# Designing a minibinder for a PhnB-like protein

The target is a PhnB-like domain-containing protein from the Terrabacteria group.

Target sequence: MSKYPQFTMSFSIGPTNKDRIDAFEIYHKAFKAKKLSESTPSNSDDIHIMMNIYGLDILIGPGKVTGTGFEGALSCEIRFDEEDDFHQAYDGISKDAQSHSIEGPYPWATLLGLVVDKFGIGWALYYNE

Starting binder, the first template: LRKEVLEARPEDVDEDDEDAVKEFLKALLEVFKSPDAIIFFLRRQGFSMKFIRKIRDLIREASQ

Modelled complex:
Amino acid sequence: MSKYPQFTMSFSIGPTNKDRIDAFEIYHKAFKAKKLSESTPSNSDDIHIMMNIYGLDILIGPGKVTGTGFEGALSCEIRFDEEDDFHQAYDGISKDAQSHSIEGPYPWATLLGLVVDKFGIGWALYYNE
Amino acid sequence: LRKEVLEARPEDVDEDDEDAVKEFLKALLEVFKSPDAIIFFLRRQGFSMKFIRKIRDLIREASQ
């Protein structure tokens, strides 16, 4: 039973349903994303996938707009307590990515994984020992 | 060099001085391993989106 109000984010991924399914599989491998639902509206064949990544619900929905990486006001950040989880996430999201690097060390991060993923979403992955 | 880059602020670079901008870009490229790391860093340090787009465009021109 879900309770509202409930904060979520929406990723516009497309143009095809294969793109949306592939996106979920990448996030599942990288972040252990859980599929909460998959549905289509009555007047469209475009699927909508609700997923959960580390406690945040995110809608994978239709769209023709690719993401802006780090050039916009928003990006996704994940902080890891375990180095192995950092590497699993980085390796998973880097597959077919538009760009990726592990940066650091910096005063604010032992490892900083910066990825613009296949769909143009910018991820900043942090590990501090 | 690395410390100066990691501490750079918008007031340290005259964005209208093309030679200064290009020298700053050269320094950024020595520190960061990808163009998107440069963009992320500049946003984090408070550089304007206009300046960040200029840097992105310079990087893209150099890679043609």

All structures and binding outcomes here are computer predictions, not measurements.

## Round 1

The binder's Arg43, in helix 3, rests on the target's Phe70 and hydrogen-bonds to Ser75 and the backbone of Phe70 and Gly72. What happens with isoleucine in place of Arg43?

Result: The variant comes out behind in the prediction, with no reliable binding position. Isoleucine probably lacks the reach and hydrogen-bond donors that suit this target loop.

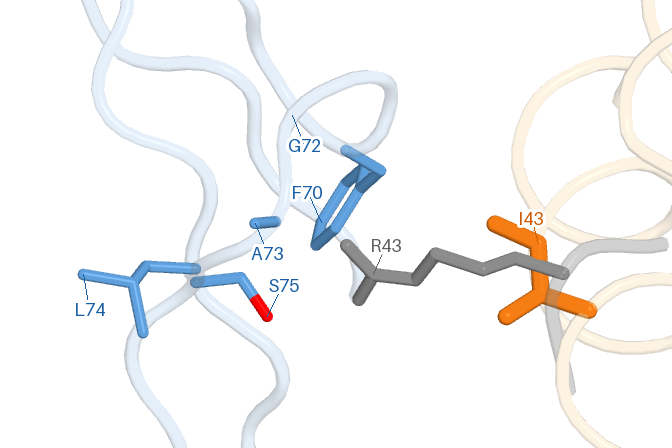
Isoleucine (orange) in place of Arg43 (gray), with target Phe70, Gly72 and Ser75 (blue). Each close-up shows one of several predicted models, with close polar atoms joined by dashes; the description keeps to bonds found in a majority of the models.

## Round 2

Asp36, in binder helix 3, touches target Phe70 and Val116 and hydrogen-bonds to Ser99. How does serine in place of Asp36 fare?

Result: It comes out ahead in the prediction and becomes the template. Ser36 still meets Phe70 and bonds to Ser99 through both side chain and backbone, though binder Phe32 loosens from target Tyr106. A small, neutral hydroxyl likely suits this partly hydrophobic spot better than a charge.

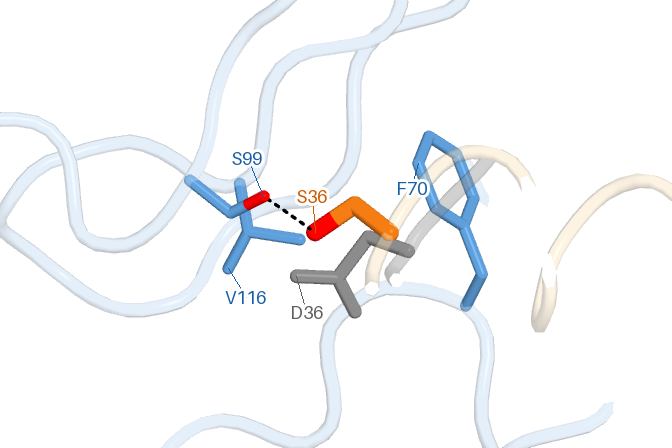
Serine in place of Asp36, near target Phe70, Ser99 and Val116.

## Round 3

Binder Phe40, in helix 3, nestles against target Phe70, Leu114 and Ala124, while Arg56, in helix 4, forms a salt bridge with target Glu71. What about valine in place of Phe40 and lysine in place of Arg56?

Result: The prediction puts the pair far behind, without a dependable placement. Lysine keeps the charge, so the lost ring is the likelier cause, though neither substitution is isolated.

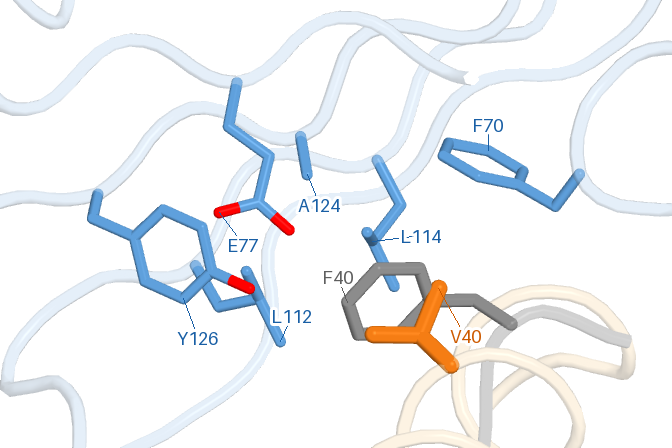
Valine in place of Phe40, near target Phe70, Leu114 and Ala124.

## Round 4

Ser34, in the binder loop before helix 3, hydrogen-bonds to target Ser101. What does asparagine in place of Ser34 do?

Result: This design comes out behind, its predicted position uncertain. Asparagine can also form hydrogen bonds, so the site may depend on serine's short reach.

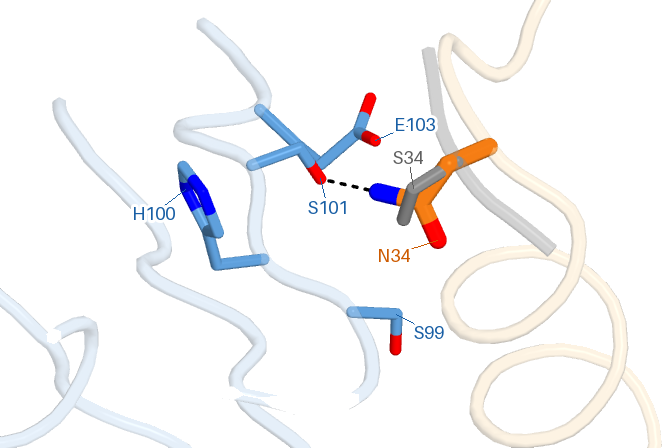
Asparagine in place of Ser34, beside target His100 and Ser101.

## Round 5

Arg44, in binder helix 3, lies against target Trp108. How does tyrosine in place of Arg44 compare?

Result: The two come out about level in the prediction, and the template stays. Tyr44 makes no lasting contact, while binder Ser36 engages target Ser99 more closely. Arg44's contact appears dispensable.

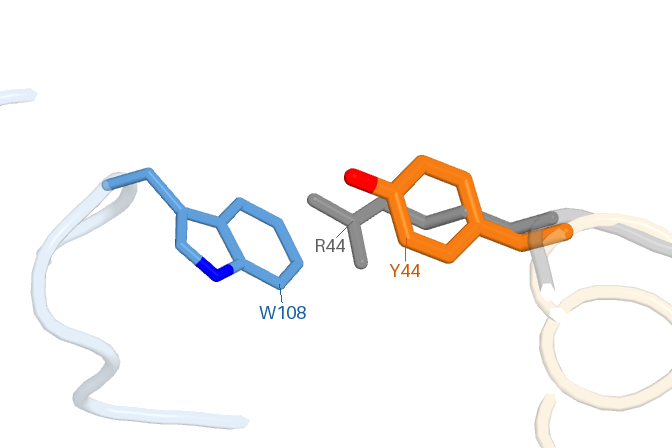
Tyrosine in place of Arg44, with target Trp108.

## Round 6

Neither Arg2 in helix 1 nor Leu28 in helix 2 of the template touches the target consistently. What follows from glutamate in place of Arg2 and glutamine in place of Leu28?

Result: The pair comes out ahead in the prediction and is carried forward. Neither new residue holds the target, but binder Phe41 gains packing against target Tyr106, Trp108 and Leu112. The benefit may be indirect, and cannot be assigned to either substitution.

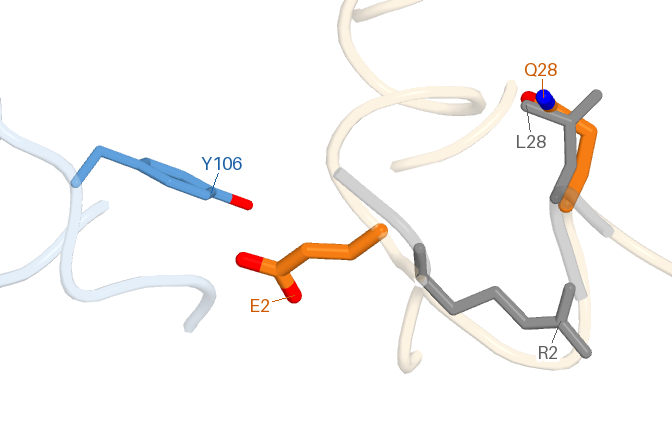
Glutamate in place of Arg2 and glutamine in place of Leu28, with target Tyr106.

## Round 7

In binder helix 3, Phe40 meets target Phe70, Leu114 and Ala124, and Phe41 meets target Tyr106, Trp108, Leu112 and Leu114. What about glutamine in place of Phe40 and arginine in place of Phe41?

Result: They come out far behind, with no convincing complex predicted. Polar side chains probably pay heavily to shed water against this hydrophobic surface.

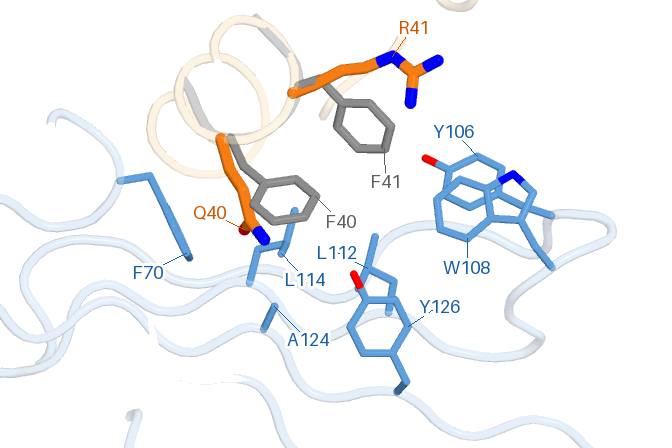
Glutamine in place of Phe40 and arginine in place of Phe41, overlaid on the template's pose near target Phe70, Trp108 and Leu114.

## Round 8

Binder Ser36 bonds to target Ser99 and, like Phe40, touches target Phe70. How do lysine in place of Ser36 and leucine in place of Phe40 fare?

Result: The design falls far behind in the prediction and finds no clear position. Lysine may crowd its site, and leucine may cover less surface than the ring.

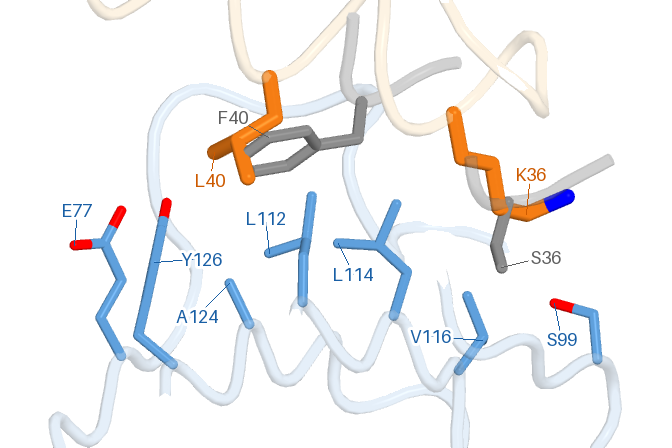
Lysine in place of Ser36 and leucine in place of Phe40, near target Ser99, Leu114 and Val116.

## Round 9

Binder loop residue Phe32 grazes target Glu103 and Tyr106, and Pro35, opening helix 3, grazes target Ser99. What comes of tyrosine in place of Phe32 and threonine in place of Pro35?

Result: The prediction is essentially unchanged, so the template stays. Tyr32 remains peripheral, and Thr35's backbone bonds to Ser99 without a net gain.

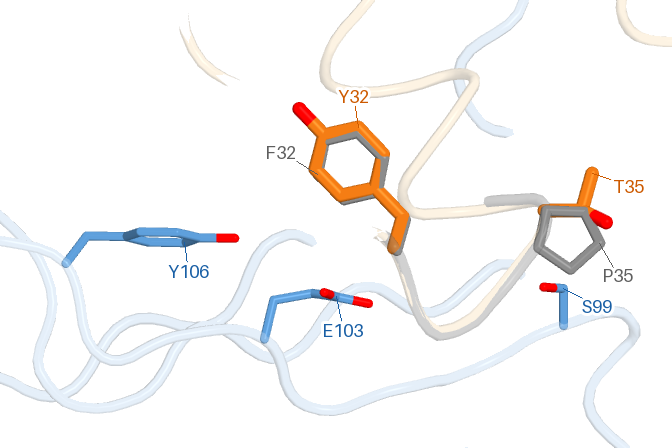
Tyrosine in place of Phe32 and threonine in place of Pro35, near target Ser99, Glu103 and Tyr106.

## Round 10

Binder loop residue Arg9 has no lasting target contact, and Pro35 only brushes target Ser99. What about lysine in place of Arg9 and alanine in place of Pro35?

Result: Ahead in the prediction, this becomes the template. Ala35's backbone bonds to Ser99, and binder Ser36 to the backbone of target Val116. Replacing proline frees a backbone NH, which may help, but Thr35 also bonded to Ser99, so alanine's size or Lys9 could matter.

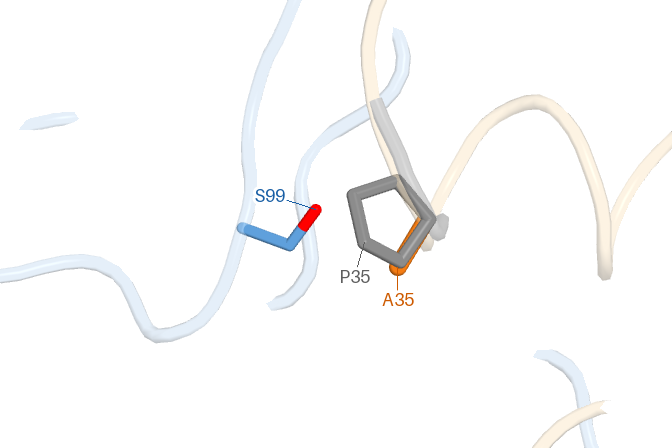
Alanine in place of Pro35, beside target Ser99.

## Round 11

Binder Ser34 touches target His100 and bonds to Ser101, while Ile39, in helix 3, leans on target Phe70 and Glu71. What happens with alanine in place of Ser34 and tyrosine in place of Ile39?

Result: The pair comes out far behind in the prediction, its placement unresolved. The missing serine hydroxyl, tyrosine's bulk or both could be responsible.

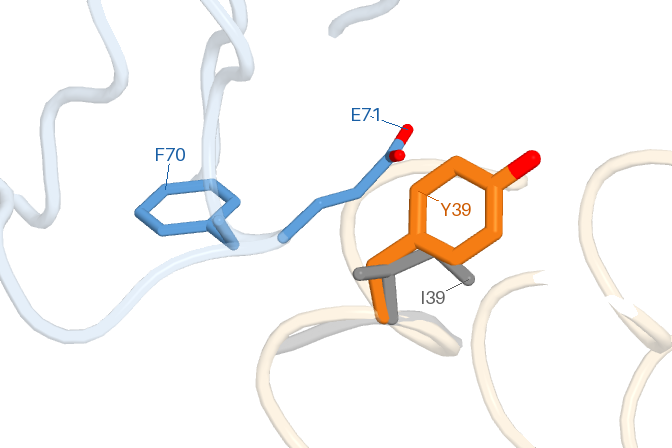
Tyrosine in place of Ile39, overlaid on the template's pose beside target Phe70 and Glu71.

## Round 12

Ala27, in binder helix 2, makes no regular contact, whereas Phe40 sits against target Phe70, Leu114 and Ala124. How do leucine in place of Ala27 and arginine in place of Phe40 compare?

Result: They come out far behind, with no trustworthy predicted arrangement. A charge in the hydrophobic site is the likely cause, though Leu27 may contribute.

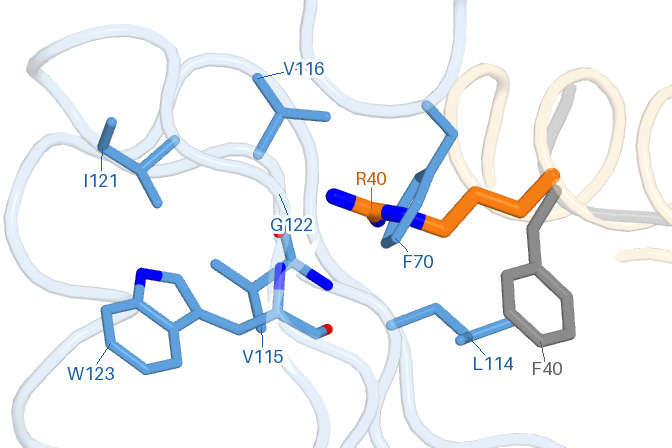
Arginine in place of Phe40, overlaid on the template's pose near target Phe70, Leu114 and Val116.

## Round 13

Binder Phe40 still occupies that site beside target Leu114. What does lysine in place of Phe40 do alone?

Result: The prediction leaves it far behind and cannot place it reliably. A flexible, charged chain seems a poor substitute for a flat, nonpolar ring.

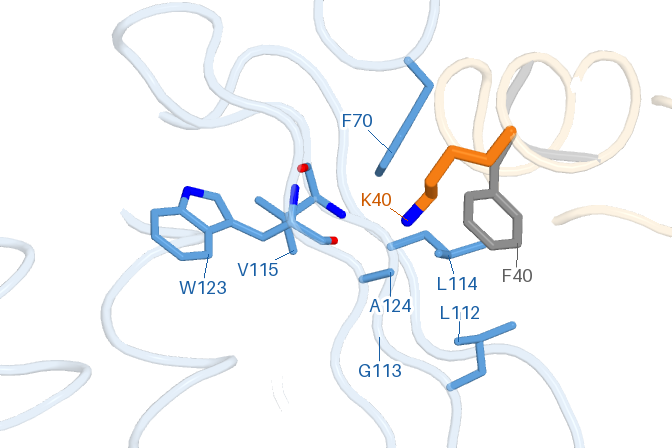
Lysine in place of Phe40, overlaid on the template's pose near target Phe70, Leu114 and Ala124.

## Round 14

Binder Phe32 skims target Glu103 and Tyr106, while Arg43 bonds to target Gly72 and Ser75. What about tryptophan in place of Phe32 and isoleucine in place of Arg43?

Result: This variant comes out far behind, lacking a settled predicted position. Ile43 was unfavorable alone and probably explains part of the drop.

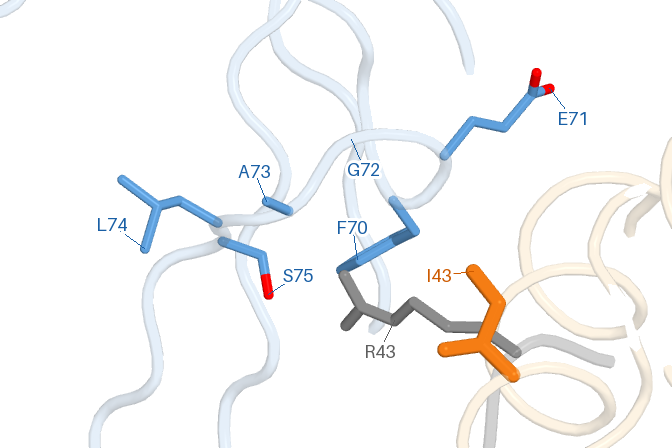
Isoleucine in place of Arg43, near target Phe70, Gly72 and Ser75.

## Round 15

Val31, in binder helix 2, lightly touches target Glu103, and Arg56 pairs with target Glu71. What follows from leucine in place of Val31 and alanine in place of Arg56?

Result: The design lands far behind in the prediction. Leu31 stays marginal, Ala56 hardly reaches Glu71, and binder Ser34 leaves target His100. Binder Arg60 takes over the salt bridge, apparently without making up the loss.

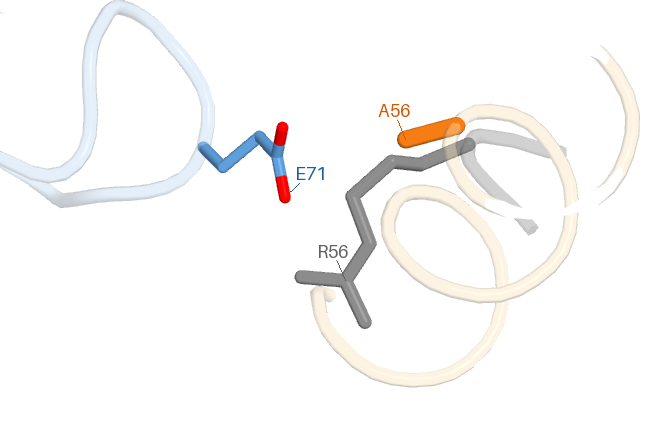
Alanine in place of Arg56, with target Glu71.

## Round 16

The ring of binder Phe40 spans target Phe70, Leu114 and Ala124. How does methionine in place of Phe40 fare?

Result: It comes out far behind in the prediction. Met40 keeps only Phe70, and binder Ala35 and Ser36 lose backbone bonds to target Ser99. New contacts, including binder Ser34 with target Glu103, do not compensate. Shape seems to matter as well as hydrophobicity.

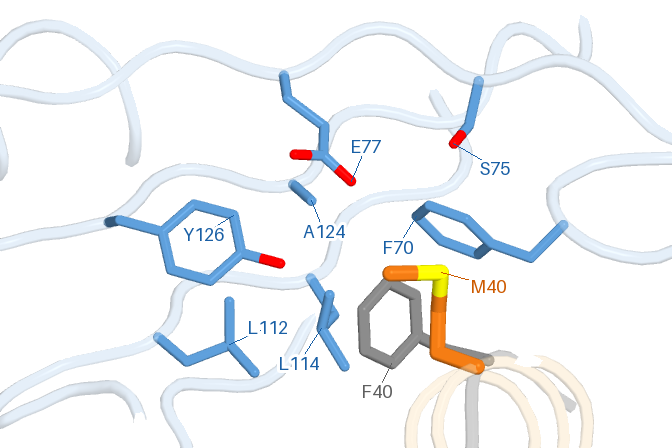
Methionine in place of Phe40, near target Phe70, Leu114 and Ala124.

## Round 17

Binder Phe41 covers the patch around target Trp108, and Arg43 bonds to target Gly72 and Ser75. What happens with valine in place of Phe41 and proline in place of Arg43?

Result: The pair comes out far behind, with no firm binding mode predicted. Valine likely underfills the patch, while proline removes arginine's donors and may distort helix 3.

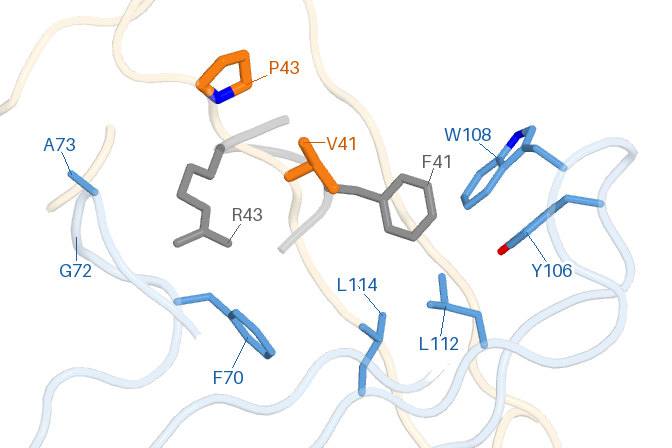
Valine in place of Phe41 and proline in place of Arg43, overlaid on the template's pose near target Phe70, Gly72 and Trp108.

## Round 18

Binder Ala35 bonds through its backbone to target Ser99, and Arg56 pairs with target Glu71. What about leucine in place of Ala35 and proline in place of Arg56?

Result: The prediction puts them far behind. Both new residues merely graze those partners, and binder Ser36 loses bonds to Ser99, although binder Arg44 gains a salt bridge to target Glu77. Leucine may displace the start of helix 3, and proline may bend helix 4.

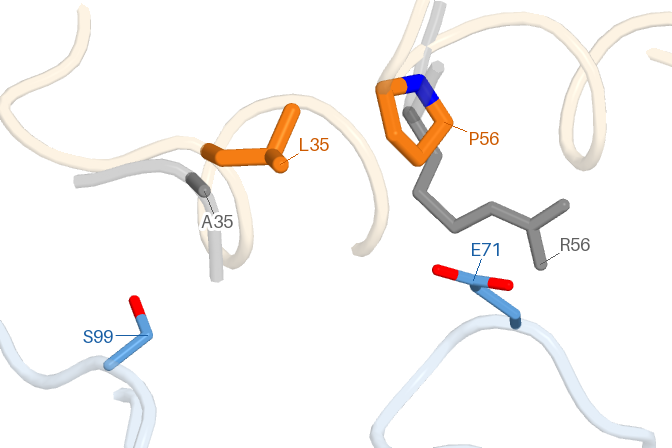
Leucine in place of Ala35 and proline in place of Arg56, with target Ser99 and Glu71.

## Round 19

Binder loop residue Lys33 hydrogen-bonds to target Ile102 and Glu103, and Arg43 to target Gly72 and Ser75. How do tyrosine in place of Lys33 and threonine in place of Arg43 compare?

Result: They come out far behind in the prediction, with the binder's position in doubt. Threonine is probably too short to replace arginine, and Tyr33's share is unknown.

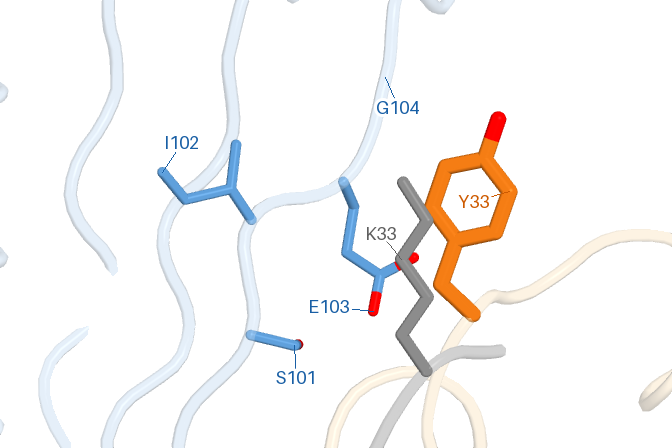
Tyrosine in place of Lys33, near target Ile102 and Glu103.

## What the predictions favor

The round 10 design is the best overall, far ahead of the start in predicted binding, with a confidently modelled interface. It carries the new residues Glu2, Lys9, Gln28, Ala35 and Ser36.

Final binder: LEKEVLEAKPEDVDEDDEDAVKEFLKAQLEVFKSASAIIFFLRRQGFSMKFIRKIRDLIREASQ

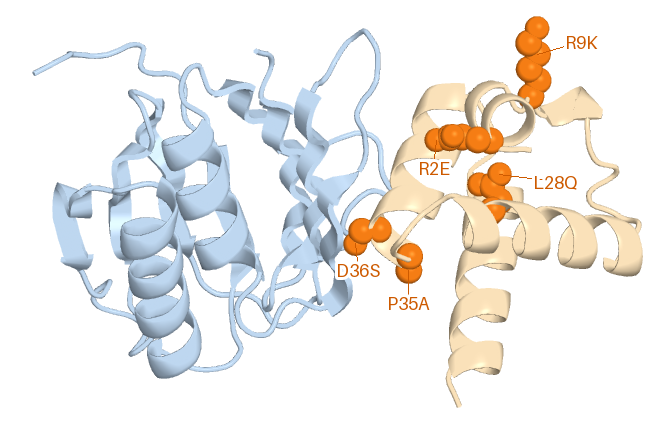
The final complex, with the target pale blue, the binder pale orange and side chains changed from the start as orange spheres.

The predictions favor an interface built on binder helix 3. Single substitutions support phenylalanine at position 40, against target Phe70, Leu114 and Ala124, and arginine at 43, reaching target Gly72 and Ser75. They also support small serines at 34 and 36, bonding to target Ser101 and Ser99.

Paired substitutions suggest, less firmly, keeping the binder's aromatic Phe41 on the target's Trp108 patch, Arg56 opposite target Glu71, Ile39 against target Phe70, Lys33 by target Glu103, and a small residue with a free backbone NH at 35. Binder position 44 appears more tolerant.

The predictions disfavor charged or nonaromatic side chains at 40, shorter ones at 43 and, more tentatively, added bulk along the target's Ser99 strand or proline within the contacting helices.